# Designing a minibinder for an HNH motif protein

The target is a Morganellaceae protein containing an HNH endonuclease signature motif; the sequence here may be a single domain of it. Its binding site combines an exposed strand edge with neighbouring loops and helices.

Target sequence: MTKVQREKLRMLFGGKCAYCGCELPEKGWHADHLEPIVRKMTQDMEAAKKGQFKYKATGECYHPERDNEDNLVPACKSCNIYKSSNDIEAFRRIITSFAVNSLARTQSLRAATRFGILTVDESPVTFWFEKYQESTS

Starting minibinder, 76 residues: QEIKIKKLDFYYPEDIHEPLKNVVDYAEKHKPKKTKLEVEFPQDEDTKRRMTVEFERDKDGNLKAYFKGIEDEPLQ

Structure prediction before any mutation:
């Protein structure tokens, strides 16, 4: 990807992460496959003999037809990590679940909710790219 | 595919499905006390991403899995 192509991608949704909407620096963000290509993995067989499970990507993927410019969006490092190779609806469920799961595990967060300091919105998250409107004129 | 993970509340990426299945199958067959899954792949030109899941058996013999996180490191 050229510098020009990369900057075009960074600005695709107003210079912001396609998912969370945070500002994207010039460096440190990722070109993310909106629909995942799903990498093929291979096992290190020497490690397997020792009961260790180490896998590495082969360089191939299950959906090579998705590896094109029309399937790329800019993502901050954090969102790229959380989305990984999940499809959009799986990623939506992951992000939407964070608050509920944290509350289930943490008594102080539940207390904060009872006292009105913390409010939980369990509605499915809406990604930045789903609400972005270009200023074309 | 759902995997019986009692302690984790995460969805796993599709590309680690087969590795996870292999570790679970091994653990059911050989019943190790602990094992670990590590998956590495290039993220971009100069970084790689590592994903780690640790497995252990509790006192009752139940297999539990712990997602330890996803980390990016220099490609070396």
């Amino acid at each position: 990807m050229t510098k020009v192509q990369r900057e075009k991608l960074r600005m695709l949704f107003g210079g912001k992460c396609a998912y969370c909407g945070c500002e994207l620096p010039e460096k440190g963000w990722h070109a993310d496959h909106l629909e995942p290509i799903v990498r093929k993995m291979t096992q290190d067989m020497e490690a397997a003999k020792k009961g260790q499970f180490k896998y590495k990507a082969t360089g191939e993927c299950y959906h090579p037809e998705r590896d094109n410019e029309d399937n790329l969006v800019p993502a901050c490092k954090s969102c790229n990590i959380y989305k990984s190779s999940n499809d959009i609806e799986a990623f939506r469920r992951i992000i939407t679940s964070f608050a509920v799961n944290s509350l289930a595990r943490t008594q102080s967060l539940r207390a904060a909710t009872r006292f009105g300091i913390l409010t939980v919105d369990e509605s499915p998250v809406t990604f930045w790219f789903e609400k972005y409107q270009e200023s074309t004129s | 595919q759902e995997i019986k993970i009692k302690k984790l509340d995460f969805y796993y990426p599709e590309d680690i499905h087969e590795p996870l299945k292999n570790v679970v199958d091994y653990a059911e067959k050989h019943k190790p006390k602990k094992t670990k899954l590590e998956v590495e792949f290039p993220q971009d030109e100069d970084t790689k991403r590592r994903m780690t899941v640790e497995f252990e058996r509790d006192k009752d013999g139940n297999l539990k899995a712990y997602f330890k996180g996803i980390e990016d490191e220099p490609l070396q």

At the start, the binder's first strand pairs with the target's backbone at Phe53, Tyr55 and Ala57. Its first helix covers target Met41, Phe53 and Tyr55, and the preceding loop reaches target Val38 and Ser85.

All structures and binding effects here are computed predictions, with nothing measured experimentally. Each variant makes replacements in the running best, initially the starting binder, and is compared with it.

## The binder's loop and strands

What happens with Pro13 to Gln, Gln43 to Asn and Arg49 to Phe?

Predicted affinity falls. Gln13 only grazes the target loop where proline rested against Ser84 and Ser85. Strand positions 43 and 49 both trade hydrogen bonds to target Asn80 for contact with target His30. Any of these losses could contribute.

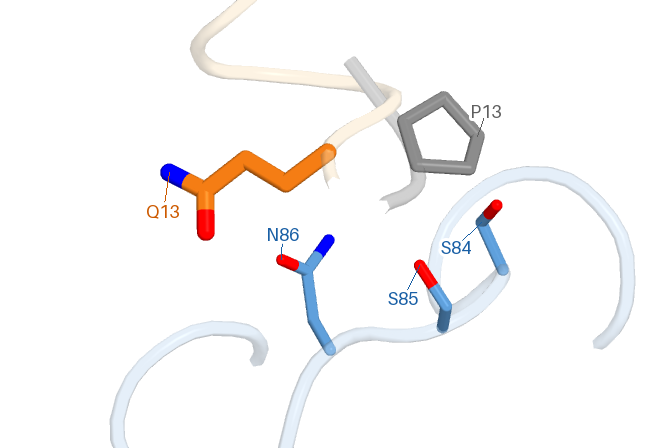
Pro13 to Gln near target Ser84, Ser85 and Asn86, with the old side chain gray, the new one orange and target residues blue. Throughout, dashed lines are the polar contacts of just the one model drawn; a bond that most other predictions lack is treated as absent in the text.

How does the binder fare with Glu38 to Tyr and Asp72 to Asn?

The pair is predicted to weaken binding. Tyr38 keeps the strand pairing and adds contact with target Lys54, but Asn72 leaves target Lys77. Binder residues 14 and 15 also lose backbone hydrogen bonds to target Ser85, which may outweigh the gains.

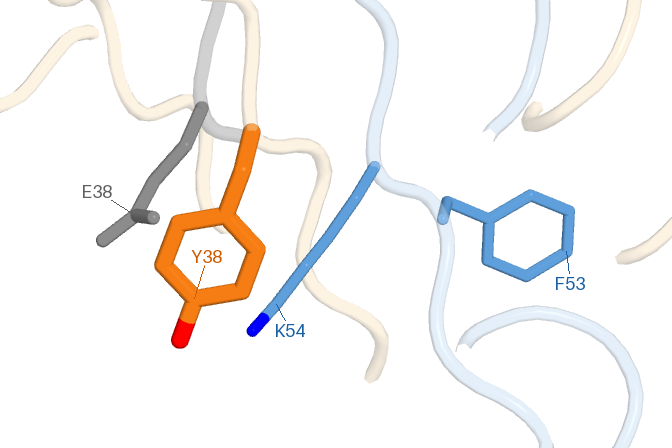
Glu38 to Tyr beside target Phe53 and Lys54.

## The helix and the loop before it

What follows from Pro19 to Ile with Arg49 to Glu?

Predicted affinity falls sharply, and the binder cannot be placed reliably. Pro19 sat in the helix against target Met41 and Tyr55, while Arg49 hydrogen-bonded to target Asn80. The bulkier helix residue, the charge reversal or both could be responsible.

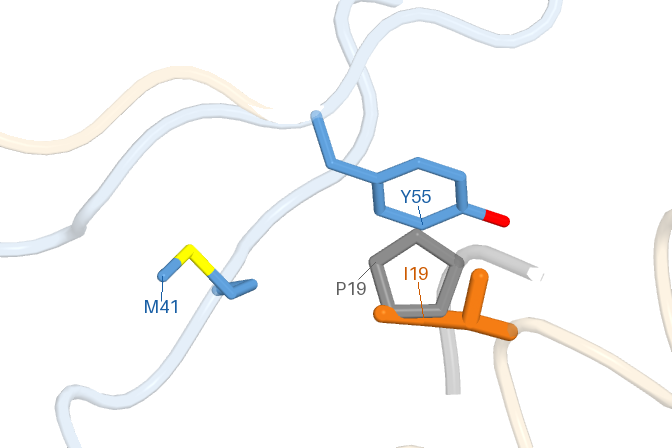
Pro19 to Ile beside target Met41 and Tyr55.

What do Asp15 to Glu, Val23 to Ala and Lys68 to Tyr do together?

They are predicted to be harmless, without improving on the running best. The longer Glu15 still hydrogen-bonds to target Ser85, losing its backbone bond there but reaching the backbone of target Arg39. Ala23 still meets target Phe53, and position 68 has no lasting contact either way.

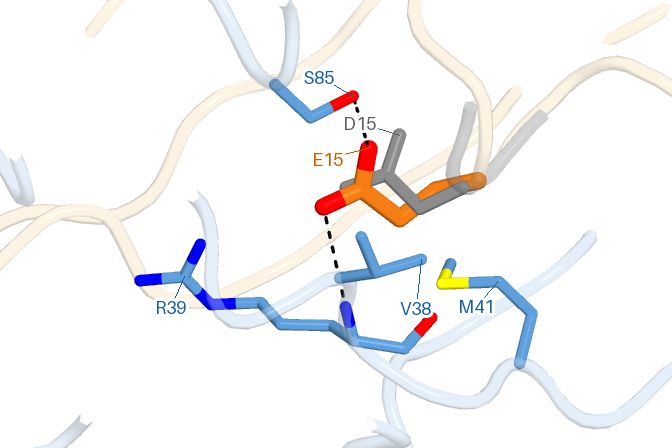
Asp15 to Glu among target Val38, Arg39, Met41 and Ser85.

What about Pro13 to Ile, Pro19 to Leu and Asn22 to Trp?

This set is predicted to be very harmful and yields no trustworthy arrangement of the complex. It removes two prolines that touch the target and the asparagine that hydrogen-bonds to target Tyr55. Proline restricts the backbone, so altered shape may matter alongside added bulk.

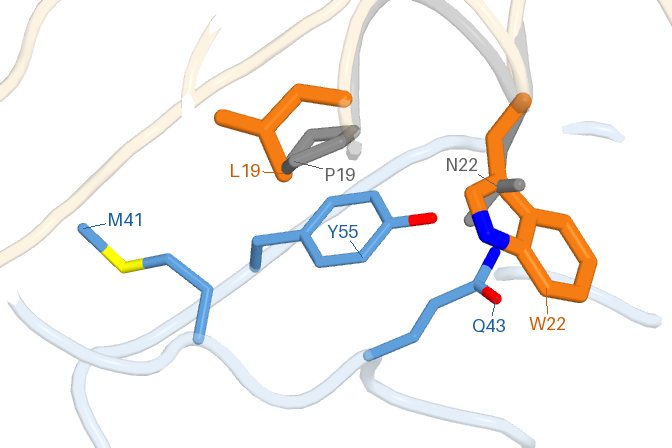
Asn22 to Trp and Pro19 to Leu, overlaid on the earlier pose, with target Met41, Gln43 and Tyr55.

How does the helix take Val23 to Ala with Tyr26 to Trp?

Predicted affinity holds about level. Both positions lie against target Phe53 before and after, suggesting that this ring accepts more than one arrangement of hydrophobic neighbours.

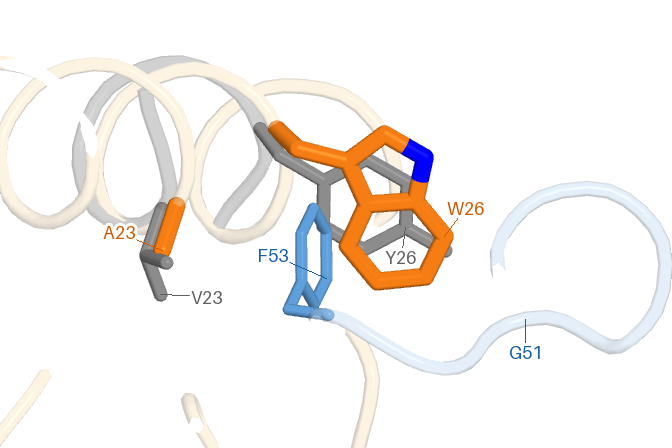
Tyr26 to Trp and Val23 to Ala near target Gly51 and Phe53.

What comes of Glu14 to Lys with Asp46 to Glu?

Predicted affinity rises, and both replacements enter the running best. Lys14 keeps the loop's contact with target Val38 and backbone bond to target Ser85, and adds a salt bridge to target Asp87. Position 46 has no steady contact before or after. Pairing opposite charges is the likely explanation, though the replacements are not tested separately.

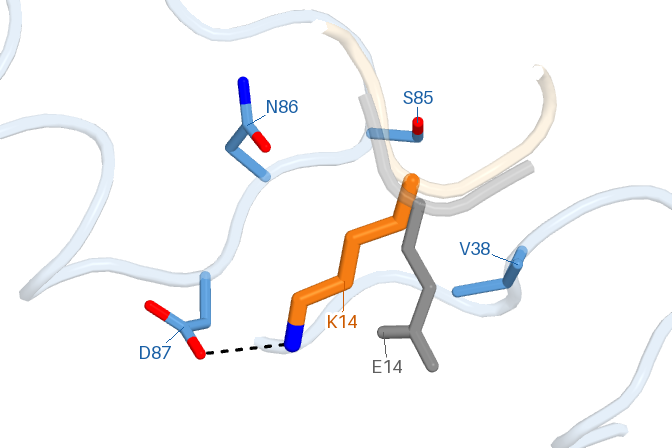
Glu14 to Lys with target Val38, Ser85, Asn86 and Asp87.

What is the effect of Tyr12 to Leu, Asp15 to Tyr and Phe41 to Val?

They are predicted to weaken binding greatly. Tyr15 retains only target Met41, giving up aspartate's contacts with Val38 and Arg39 and its hydrogen bonds to Ser85. Leu12 loses a faint touch on target Asn86, while Val41 keeps its partners. The disrupted loop network is a plausible cause, but is not isolated.

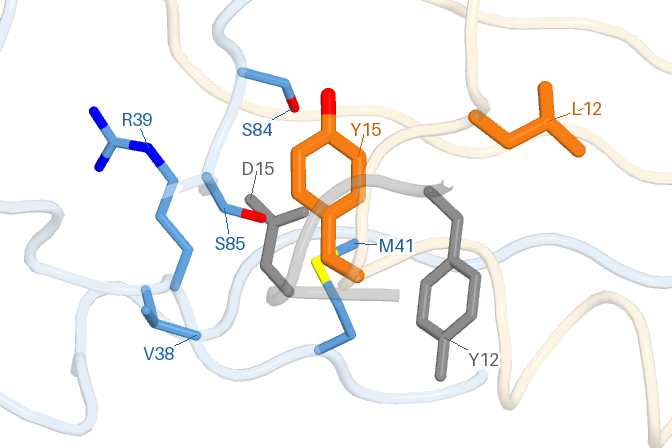
Asp15 to Tyr and Tyr12 to Leu with target Val38, Arg39, Met41, Ser84 and Ser85.

## The paired strand and its neighbours

Where do Lys36 to Thr and Glu45 to Asp lead?

The combination is predicted to be harmful. Position 36 only brushes target Phe53, and position 45 has no steady partner in either form. Binder Phe41 loses target Ala57 amid other small shifts, but the contacts offer no clear explanation.

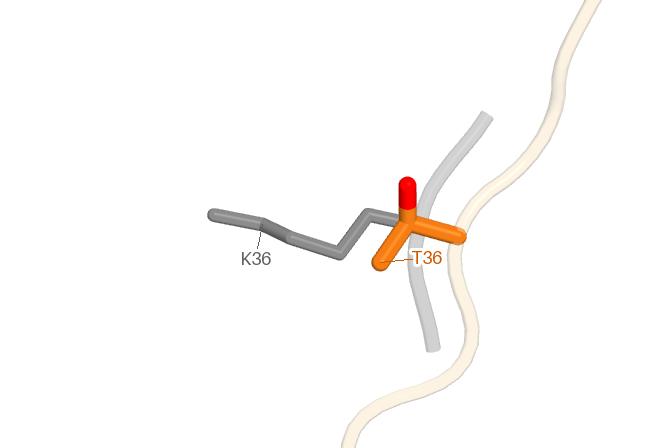
Lys36 to Thr, with no target residue near enough to draw.

How do Pro19 to Phe, Asp44 to Gln and Asp72 to Phe fare?

Predicted affinity falls steeply, leaving the binder's placement uncertain. Previously Asp44 skimmed target His30 and Asp72 met target Ile81. A large ring may not fit proline's place against target Met41 and Tyr55, although the other replacements could contribute.

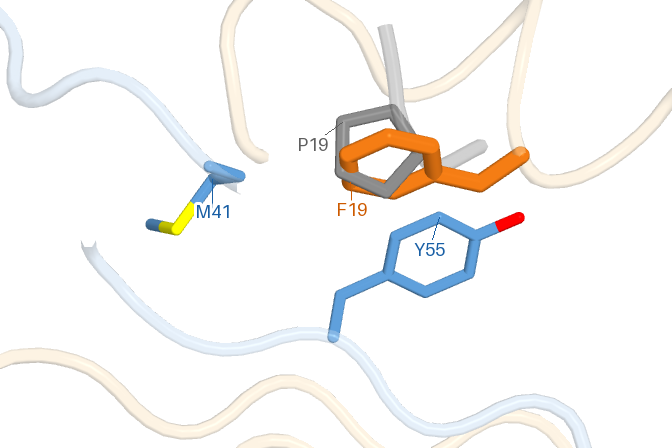
Pro19 to Phe beside target Met41 and Tyr55.

And Pro13 to Tyr, Pro19 to Trp and Asp44 to Thr?

These are predicted to weaken binding severely, with no dependable complex to inspect. Large aromatics replace compact prolines that touched target Ser84, Met41 and Tyr55, so crowding is a reasonable guess. Asp44 had only marginal contact with target His30.

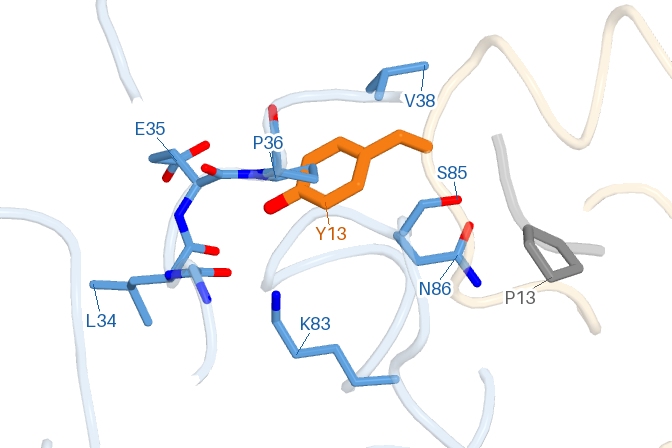
Pro13 to Tyr, overlaid on the earlier pose, with target residues including His33, Val38, Lys83 and Ser85.

What results from Pro42 to Asp, Gln43 to Pro and Ile70 to Val?

Little changes in predicted affinity. Positions 42 and 43 gain backbone hydrogen bonds to target Arg39, and Val70 still meets target Ile81. Losses along the strand may offset this, as binder Val39 leaves target Tyr55 and binder Phe41 leaves target Ala57.

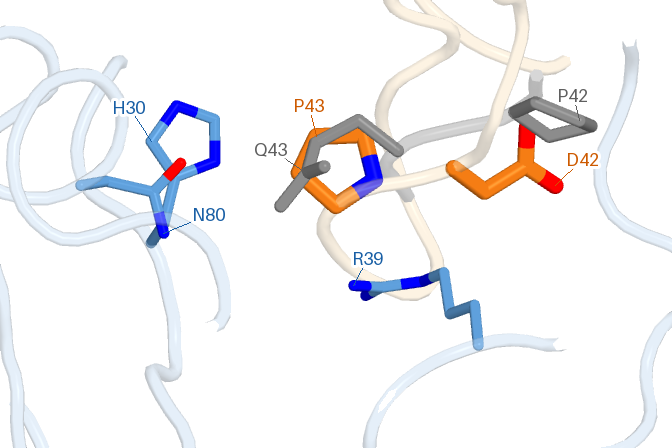
Gln43 to Pro and Pro42 to Asp near target His30, Arg39 and Asn80.

How does the design respond to Asp15 to Glu, Glu38 to Leu and Asp44 to His?

The variant is predicted to bind about as well as the running best. Leu38 loses a salt bridge to target Lys54 but preserves the strand pairing, which uses backbone atoms. Glu15 loses target Val38, while His44 meets target His30 and hydrogen-bonds to target Asn80, perhaps compensating.

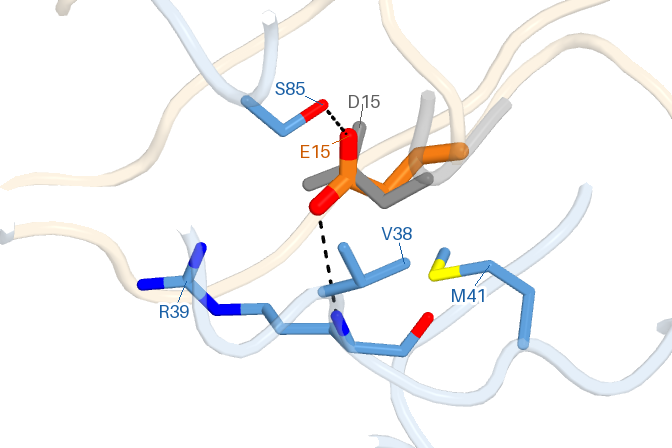
Asp15 to Glu with target Val38, Arg39, Met41 and Ser85.

What happens with Tyr26 to Trp, the binder's own His30 to Asn, and Phe41 to Tyr?

The trio is predicted to strengthen binding and is carried into the running best. Trp26 still covers target Phe53, Tyr41 still meets target Arg39, Met41 and Ala57, and position 30 has no steady contact. Binder Asp15 gains a hydrogen bond to target Arg39's backbone. Tyrosine's hydroxyl may suit this partly polar patch, but the credit cannot be divided here.

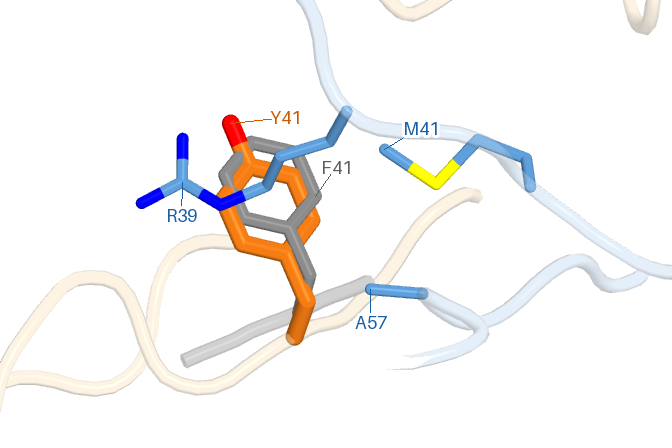
Phe41 to Tyr against target Arg39, Met41 and Ala57.

## Around target Arg39 and the interface rim

What do Asp15 to Glu, Lys36 to Thr and Glu45 to Asp produce?

Predicted affinity stays about the same. Glu15 keeps a salt bridge to target Arg39 but loses the bonds to target Ser85, and Thr36 remains peripheral. Asp45 now reaches target Met1 and Arg6, possibly balancing that loss.

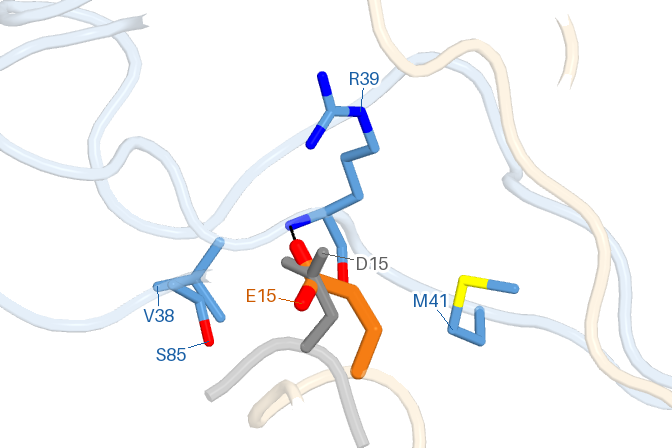
Asp15 to Glu beside target Val38, Arg39, Met41 and Ser85.

What if Asp15 to Glu comes with Thr47 to Tyr?

Binding is predicted to weaken. Tyr47 settles against target His30 and hydrogen-bonds to target Gly28's backbone, but Glu15 loses its backbone bond to target Ser85 and binder Pro19 leaves target Met41. Similar losses accompany harmless variants, so the contacts do not settle the cause.

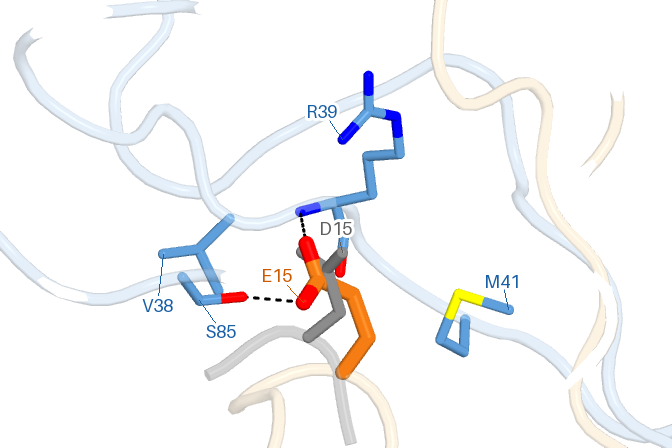
Asp15 to Glu near target Val38, Arg39, Met41 and Ser85.

How about Asp25 to Glu with Glu45 to Asp?

Together they are predicted to be harmless, with no gain. Both keep their charge, and neither the helix position nor the loop position steadily engages the target.

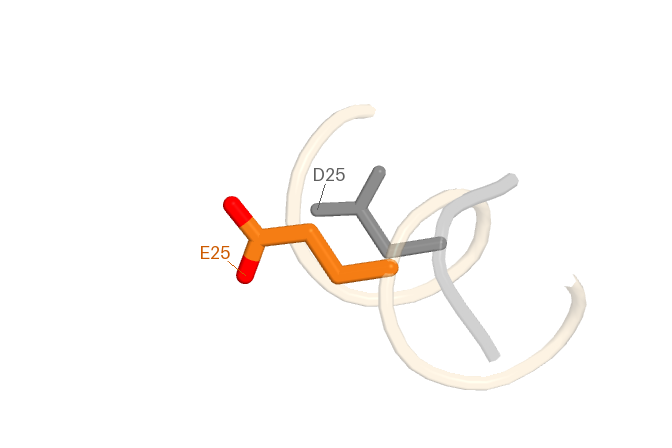
Asp25 to Glu, with no target residue within drawing range.

What follows from Tyr41 to Phe with Glu45 to Asp?

Predicted affinity falls. Phe41 touches the same target residues, Arg39, Met41 and Ala57, and Asp45 has no lasting partner. Since Asp45 is tolerated in the previous variant, suspicion falls on the missing hydroxyl, though no specific bond accounts for it.

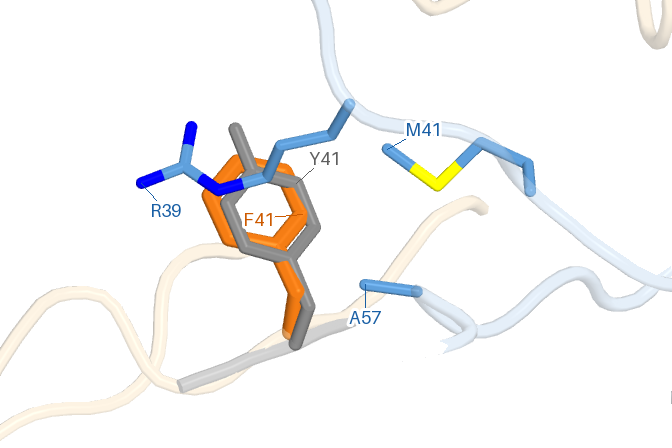
Tyr41 to Phe against target Arg39, Met41 and Ala57.

How do Asp15 to Glu, Tyr41 to Phe and Glu45 to Asp behave together?

They are predicted to be harmful. Glu15 loses the backbone bond to target Ser85, Phe41 loses target Ala57, and binder Glu38 loses its salt bridge to target Lys54. New contacts, including Asp45 with target Met1, apparently do not compensate.

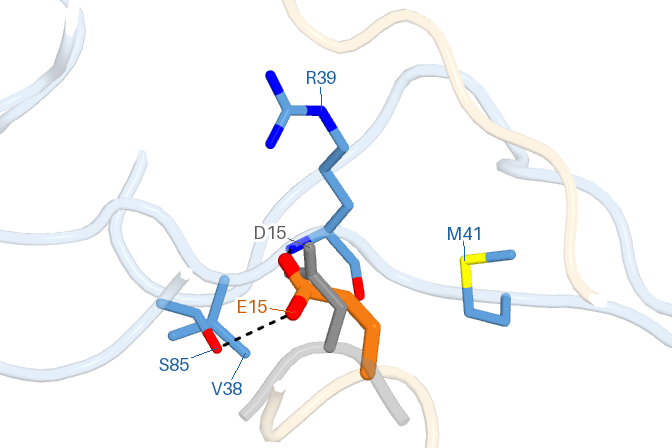
Asp15 to Glu amid target Val38, Arg39, Met41 and Ser85.

## The whole interface

The overall best carries Glu14 to Lys, Tyr26 to Trp, His30 to Asn, Phe41 to Tyr and Asp46 to Glu. It is predicted to bind far better than the start, with a confidently modelled interface.

Final sequence: QEIKIKKLDFYYPKDIHEPLKNVVDWAEKNKPKKTKLEVEYPQDEETKRRMTVEFERDKDGNLKAYFKGIEDEPLQ

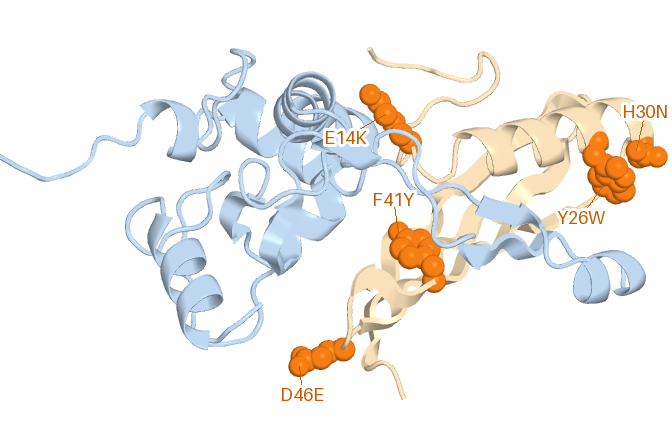
The final complex, with the target pale blue, the binder pale orange and side chains that differ from the start as orange spheres.

The predictions favor a binder strand whose positions 38 and 40 pair with the target's backbone at Phe53 and Tyr55. Hydrophobic side chains at binder positions 23, 26, 37 and 39 cover those rings, and Asn22 hydrogen-bonds to target Tyr55. At binder position 41, tyrosine appears preferable to phenylalanine.

In the loop, they favor a positive residue at 14, facing target Asp87, and an acidic one at 15, between target Arg39 and Ser85. Aspartate makes the fuller network; glutamate is sometimes tolerated but appears in no improved variant.

They also favor keeping binder Pro13 and Pro19. Every variant with a larger hydrophobic residue at 19 is predicted to bind far worse, though each carries other replacements too. On similarly mixed evidence, avoid an aromatic at 15 or giving up binder Arg49, which hydrogen-bonds to target Asn80. Variants with extra rim contacts at target Met1 or His30 bring no predicted gain.